# A minibinder for bovine angiogenin-2

The site on angiogenin-2 from Bos taurus posed a problem of mixed chemistry. Its strands carried several arginines among aromatic side chains, and beside them lay a proline-rich, partly hydrophobic tail. A binder had to cover the nonpolar surface without leaving charged groups buried and unpaired.

Target sequence: QNDAYRGFLRKHYDPSPTGHDDRYCNTMMERRNMTRPCKDTNTFIHGNSDDIRAVCDDRNGEPYRNGLRRSRSPFQVTTCRHRGGSPRPPCRYRAFRANRVIVIRCRDGFPIHLEENFIPPRP

Starting binder sequence: MFTKEDAAQIAYAYMIGQLSEEEAREYIEQYKEQVREYYEDIKNYLENGGYEEEDAERALKVVEEAIQ

This is the structural model for those sequences.
Amino acid sequence: QNDAYRGFLRKHYDPSPTGHDDRYCNTMMERRNMTRPCKDTNTFIHGNSDDIRAVCDDRNGEPYRNGLRRSRSPFQVTTCRHRGGSPRPPCRYRAFRANRVIVIRCRDGFPIHLEENFIPPRP
Amino acid sequence: MFTKEDAAQIAYAYMIGQLSEEEAREYIEQYKEQVREYYEDIKNYLENGGYEEEDAERALKVVEEAIQ
Repeated sequence: QNDAYRGFLRKHYDPSPTGHDDRYCNTMMERRNMTRPCKDTNTFIHGNSDDIRAVCDDRNGEPYRNGLRRSRSPFQVTTCRHRGGSPRPPCRYRAFRANRVIVIRCRDGFPIHLEENFIPPRP
Repeated sequence: MFTKEDAAQIAYAYMIGQLSEEEAREYIEQYKEQVREYYEDIKNYLENGGYEEEDAERALKVVEEAIQ
């Protein structure tokens, strides 16, 4: 494993969330050190990390634009969106729960980046 | 292939602020017939996902207007 993958897990992986509401986002963004300054948008992926790693190959992933990969199967996720105002603590977030595909960048078979700004591919 | 999951992701991206209203309308216009076909799937996704009702309604209204 490498430091980029560890960073990915810290920012984007919570296997067993205790909640999915605004309080979850406020707590997790602070716990995972994303509040100095308040990160604007961050998504936590829930479930089994092996399924996320499978997006880096054909087991659960397919090529996407710009060298990214899109998952074939959806994941339970919670997206935390900064409410705006000051970019400094205390940070207030709105939670958006979803079951949706993810788009990631991989290196050496490990996720290193989650793409928060993705759109459906063109035909 | 444009799928029902793709259509739901456009609406979701708008709802959470990843796309502006203008950007969302442009993508919906590009795939207008497919988004029309998947409208009920999008509606179910937004209504049953545990989102605040006003956020889901705002996003669905944009979809409805764009596919007319």

Nothing was measured at the bench; every structure and every outcome was computed. The starting design, a helical minibinder of 68 residues, could not be placed reliably on the target. Each mutant was made from the current lead, meaning the best design up to that point, and compared with it.

## D6F

The first change replaced D6, an acid in binder helix 1 with no assignable contacts, with phenylalanine. D6F was predicted to have a neutral influence on binding. The mutant had no dependable placement either, and the starting design remained the current lead.

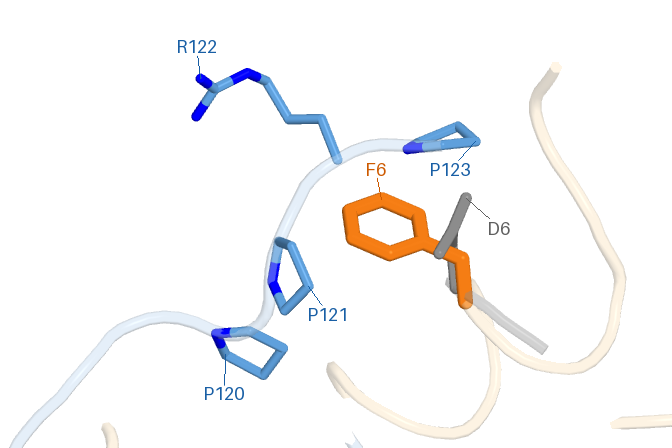
D6F near target P120 to P123, with the old binder laid onto the new pose, the old side chain gray, the new one orange and target residues blue. Here and below, any dashes link polar atoms that lie close in one sampled model; the text goes by what most predictions agree on, which may be fewer bonds.

## Y31N

Binder Y31, in helix 2 and likewise without known partners, became a smaller, polar asparagine. Y31N made predicted binding no different. The complex stayed poorly defined, and the change was dropped.

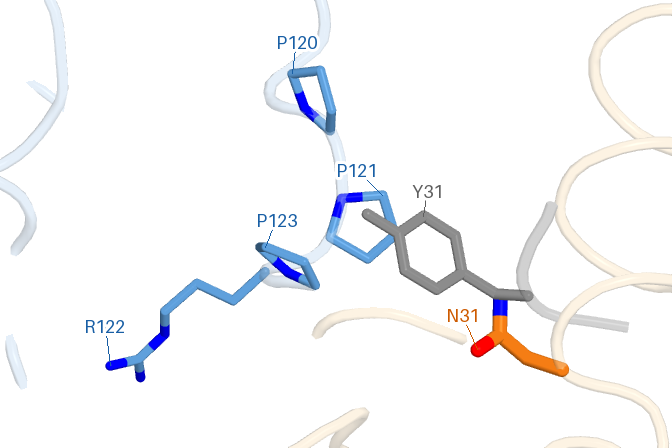
Y31N with target residues P120 to P123.

## G49D

Binder G49, a loop residue whose contacts were also unknown, was given an acidic side chain. The modelled interface after G49D was plausibly no more or less stable than before. With neither design convincingly docked, this said little about the position, and glycine was retained.

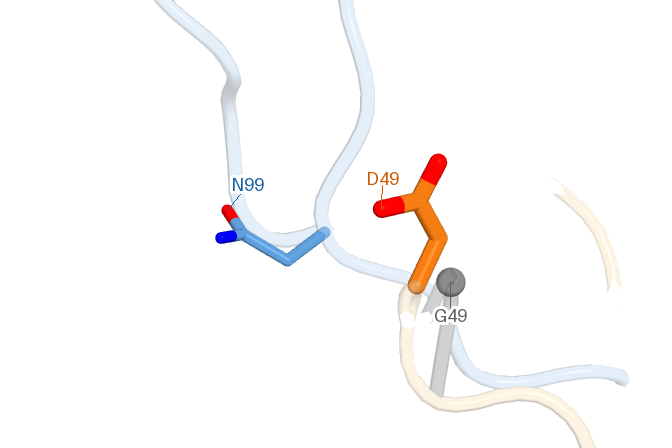
G49D beside target N99, with the old binder superposed on the new pose.

## M15W

M15, in binder helix 1, had no established contacts when it was exchanged for a bulky tryptophan. M15W was annotated as affinity-neutral in the prediction. The larger ring system did not settle the binder on the target and was not kept.

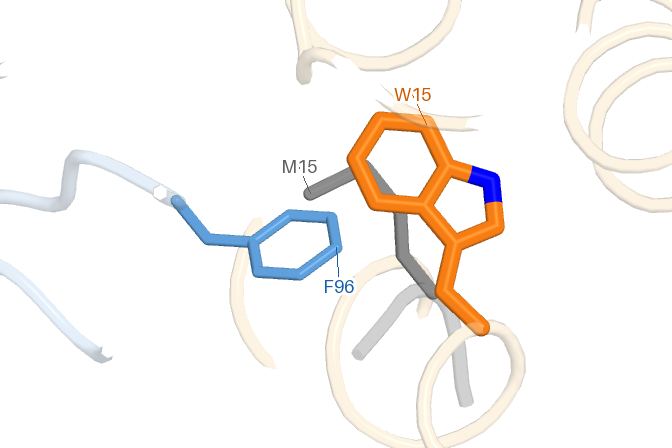
M15W with target F96.

## Y51F

This change removed the hydroxyl from binder Y51, a loop residue with no reliable contacts to report. Y51F was predicted to favor binding to the target by a large margin. The binder now took up a definite position, with F51 resting against target A98. Phenylalanine may have suited that small nonpolar side chain because it could be buried without stripping water from a hydroxyl. This mutant became the current lead.

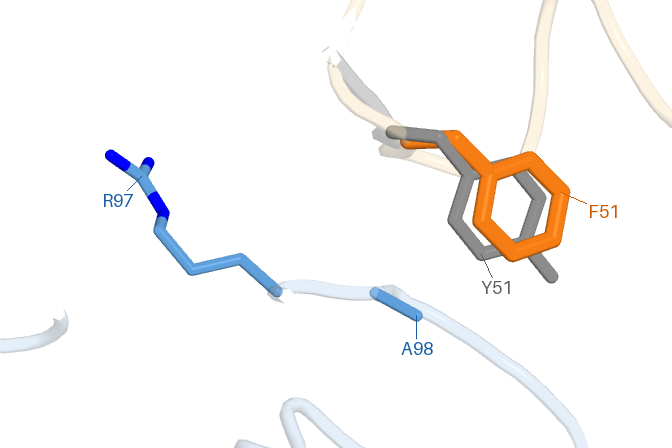
Y51F near target R97 and A98, with the old binder overlaid on the new pose.

## Q30E

Binder Q30, in helix 2, made no consistent contact with the target and was changed to glutamate. Q30E made predicted binding weaker. E30 found no regular partner either, but the binder shifted: its E5 stopped packing against target R70 and hydrogen-bonded to N99, its Y12 moved from target R100 to F96, and its F51 left target A98. The contacts did not explain why the new charge caused this movement. Q30 was kept.

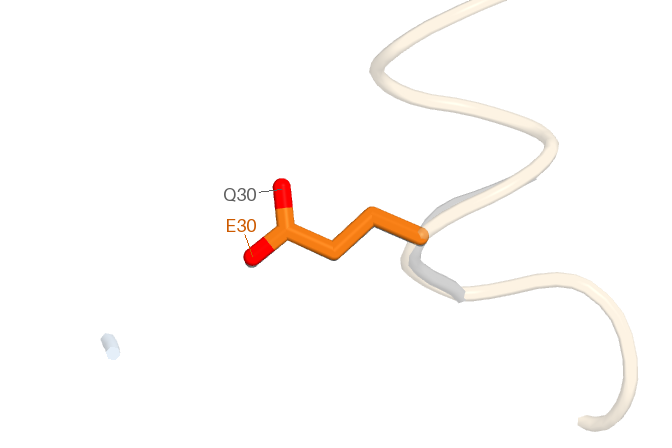
Q30E, with the old binder laid onto the new pose and no target residue near enough to draw.

## G49T

In the current lead, the backbone of binder G49 hydrogen-bonded to the backbone of target N99. This mutant put threonine there. The modelled interface after G49T was plausibly far less stable, and the binder lost its defined placement. Glycine can adopt backbone angles that a beta-branched residue resists, so threonine may have distorted the loop that presented this bond. The change was discarded.

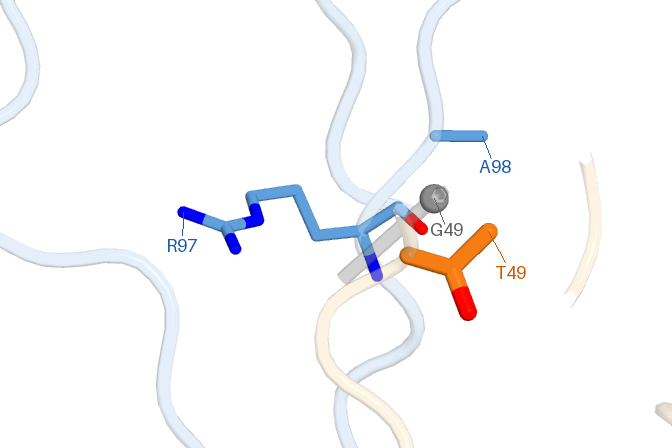
G49T near target R97 and A98, with the old binder superposed on the new pose.

## I10Y

Binder I10, in helix 1, lay against target F118 and was replaced by tyrosine. The prediction marked I10Y as strongly affinity-reducing. No trustworthy docking remained, perhaps because a long ring with a polar tip did not fit where the compact isoleucine had met the target's tail. I10 stayed.

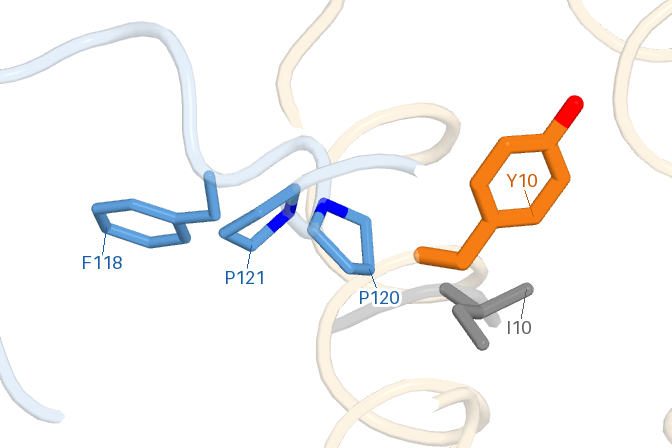
I10Y with target F118, P120 and P121.

## Y12D

Binder Y12, also in helix 1, leaned on target R100 before it was changed to aspartate. Y12D, within the binding region, was predicted to disfavor binding heavily. The mutant could not be placed with confidence and was dropped. Although an acid can pair with arginine, aspartate was probably too short to replace the broad surface that the ring had offered.

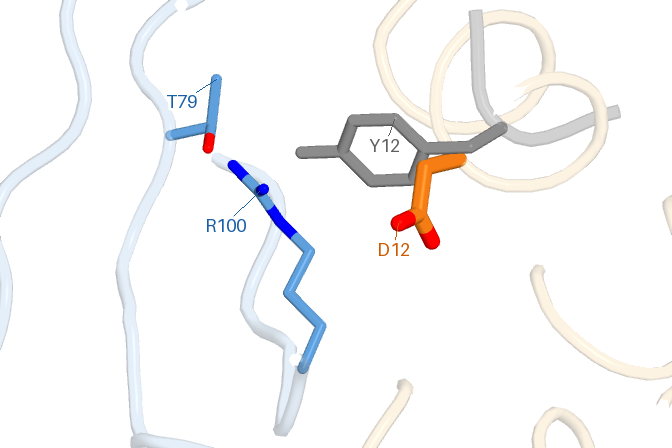
Y12D with target T79 and R100.

## Y27F

Binder Y27, in helix 2, touched target F118, P120 and P121, and this change removed only its hydroxyl. Y27F made computed binding weaker, and the binder's position became uncertain. The hydroxyl may have had a polar role near the tail's backbone, although the packing contacts seen at this stage did not account for the loss. Tyrosine was retained.

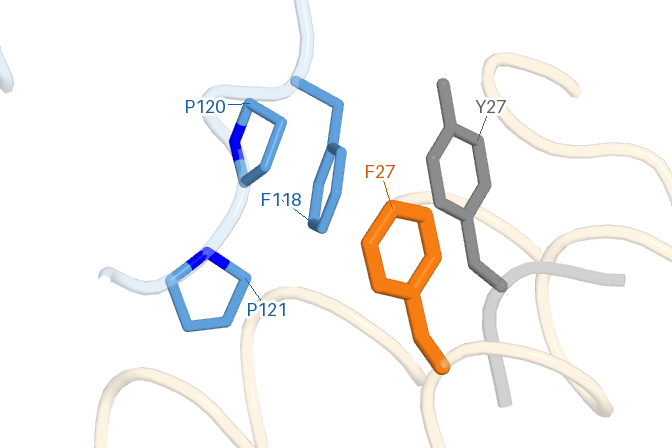
Y27F with target F118, P120 and P121.

## L19Y

Binder L19, a loop residue in contact with target F118, became tyrosine. The predicted interface after L19Y was plausibly much less stable, with no reliable arrangement of the two chains. As at position 10, a larger and more polar ring may have crowded a spot suited to an aliphatic side chain. The current lead was unchanged.

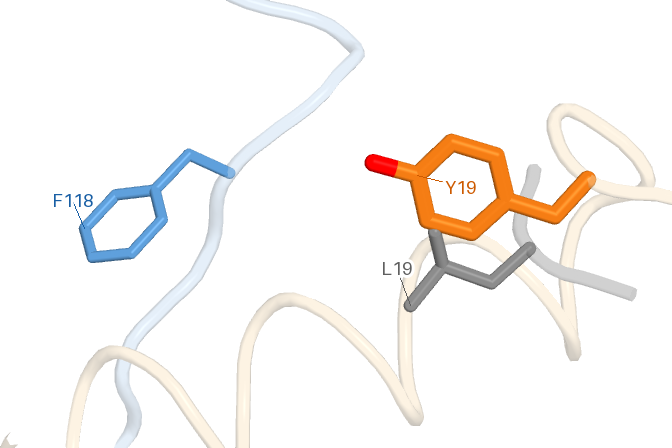
L19Y with target F118.

## Q9L

Binder Q9, in helix 1, packed against target F118 and I119 and hydrogen-bonded to the I119 backbone. Its replacement with leucine, Q9L, came out as roughly affinity-neutral in the prediction. L9 lay against target R100 and F118. Binder I10 moved from target F118 to P121, binder Y12 moved from target R100 to F96, and binder M1 gained a backbone hydrogen bond with target P123. Gains and losses apparently balanced, and the change was not carried forward.

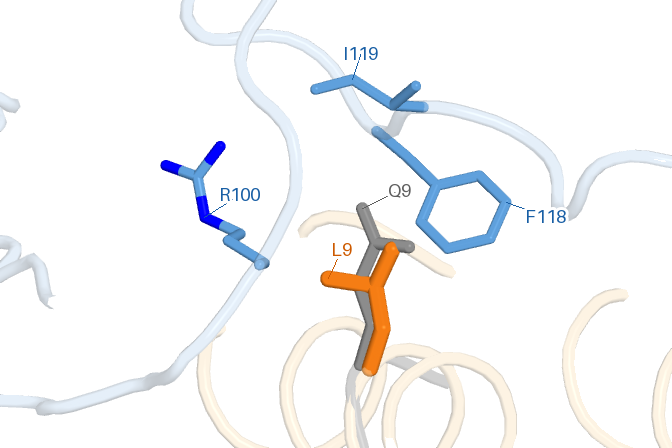
Q9L among target R100, F118 and I119, with the old binder overlaid on the new pose.

## Q9N

The same binder glutamine, still touching target F118 and I119, was next shortened to asparagine. Q9N was predicted to favor binding greatly. N9 gave up the bond to the I119 backbone, hydrogen-bonded to target R100 and stayed against F118. Binder D6 and I10 moved onto target P120 from P121 and F118 respectively, binder Y12 gained contact with target F118, and binder F2 left target P121.

Leucine had also reached R100 and F118 without a net gain, so the advantage plausibly came from a short side chain that could also hydrogen-bond to the arginine. This mutant, carrying Y51F and Q9N, became the current lead.

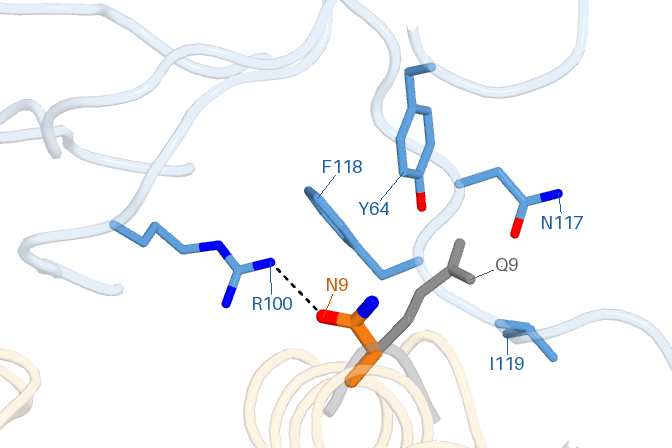
Q9N with target Y64, R100, N117, F118 and I119.

## I16F

Binder I16, in helix 1, sat against target F96 and F118 while its backbone hydrogen-bonded to target R81. It was changed to phenylalanine. I16F made predicted binding far weaker. F16 touched R81 and F96 but lacked both the backbone bond and the F118 contact. The binder shifted, and despite some new contacts it lost the salt bridge from its E5 to target R70 and the hydrogen bond from its N9 to target R100. The ring was probably too bulky for the helix to stay seated, and I16 was kept.

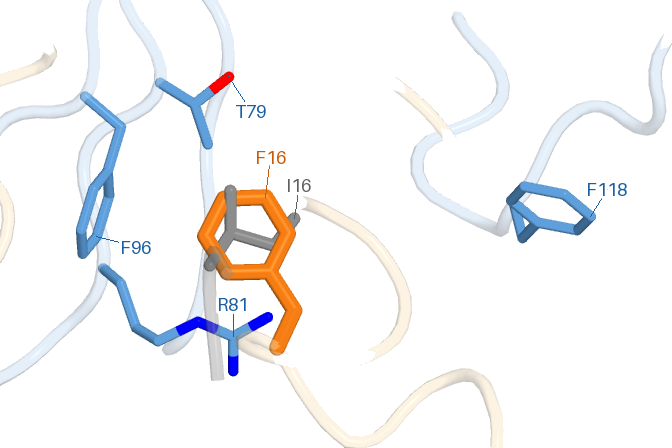
I16F with target T79, R81, F96 and F118.

## A8E

Binder A8, in helix 1, had no persistent target contact and was changed to glutamate. The modelled interface after A8E was plausibly more stable. E8 made no lasting contact either, though binder Q18 gained packing against target I119. Long-range attraction to the arginine-rich surface may have helped, but direct contacts did not explain the gain. The change was kept.

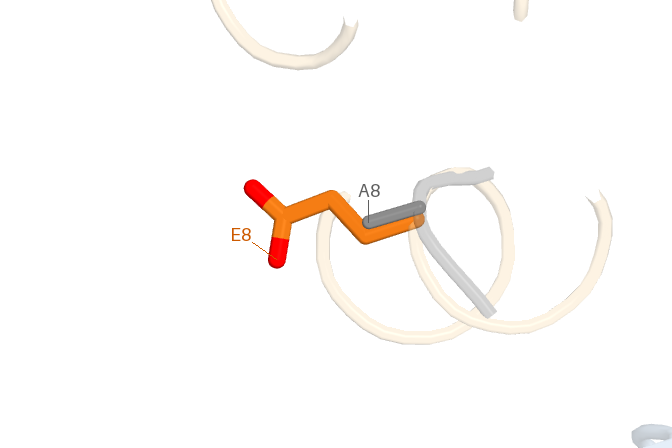
A8E, with no target residue close enough to be shown.

## The design with A8E, Q9N and Y51F

The best design combined these three changes. Its predicted binding was far better than that of the starting design, and its interface was modelled with confidence.

Final binder sequence: MFTKEDAENIAYAYMIGQLSEEEAREYIEQYKEQVREYYEDIKNYLENGGFEEEDAERALKVVEEAIQ

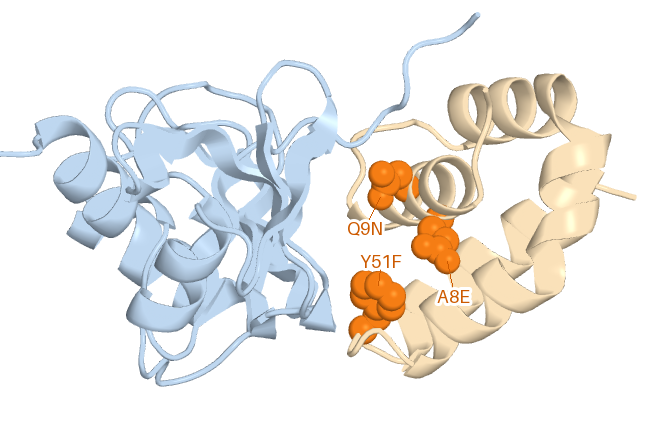
The whole final complex, with the target pale blue, the binder pale orange and the side chains changed by A8E, Q9N and Y51F as orange spheres.

## What the predictions favored

On the target's nonpolar surface, the predictions favored aliphatic side chains at binder positions 10, 16 and 19. In the final model, binder I10 met target P120, I16 met F96 and F118, and L19 met I119. Rings were favored at other binder positions: tyrosine at 12 against target R100 and F118, phenylalanine at 51 against target A98, and tyrosine at 27, which ended up hydrogen-bonded to the backbone of target P120 and P121.

The target's arginines were met by polar partners. Binder E5 and E52 formed salt bridges with target R70 and R97, binder N9 and Y45 hydrogen-bonded to target R100, and the backbone of binder I16 and G17 engaged target R81. Of these polar side chains only position 9 was varied, and asparagine was preferred over glutamine and leucine. Binder G49 supplied a backbone bond to target N99.

The predictions argued against aromatic rings in place of binder I10, I16 or L19, threonine at 49, aspartate at 12 and removal of the hydroxyl at 27. Added negative charge depended on position, with glutamate favored at binder position 8 and disfavored at 30.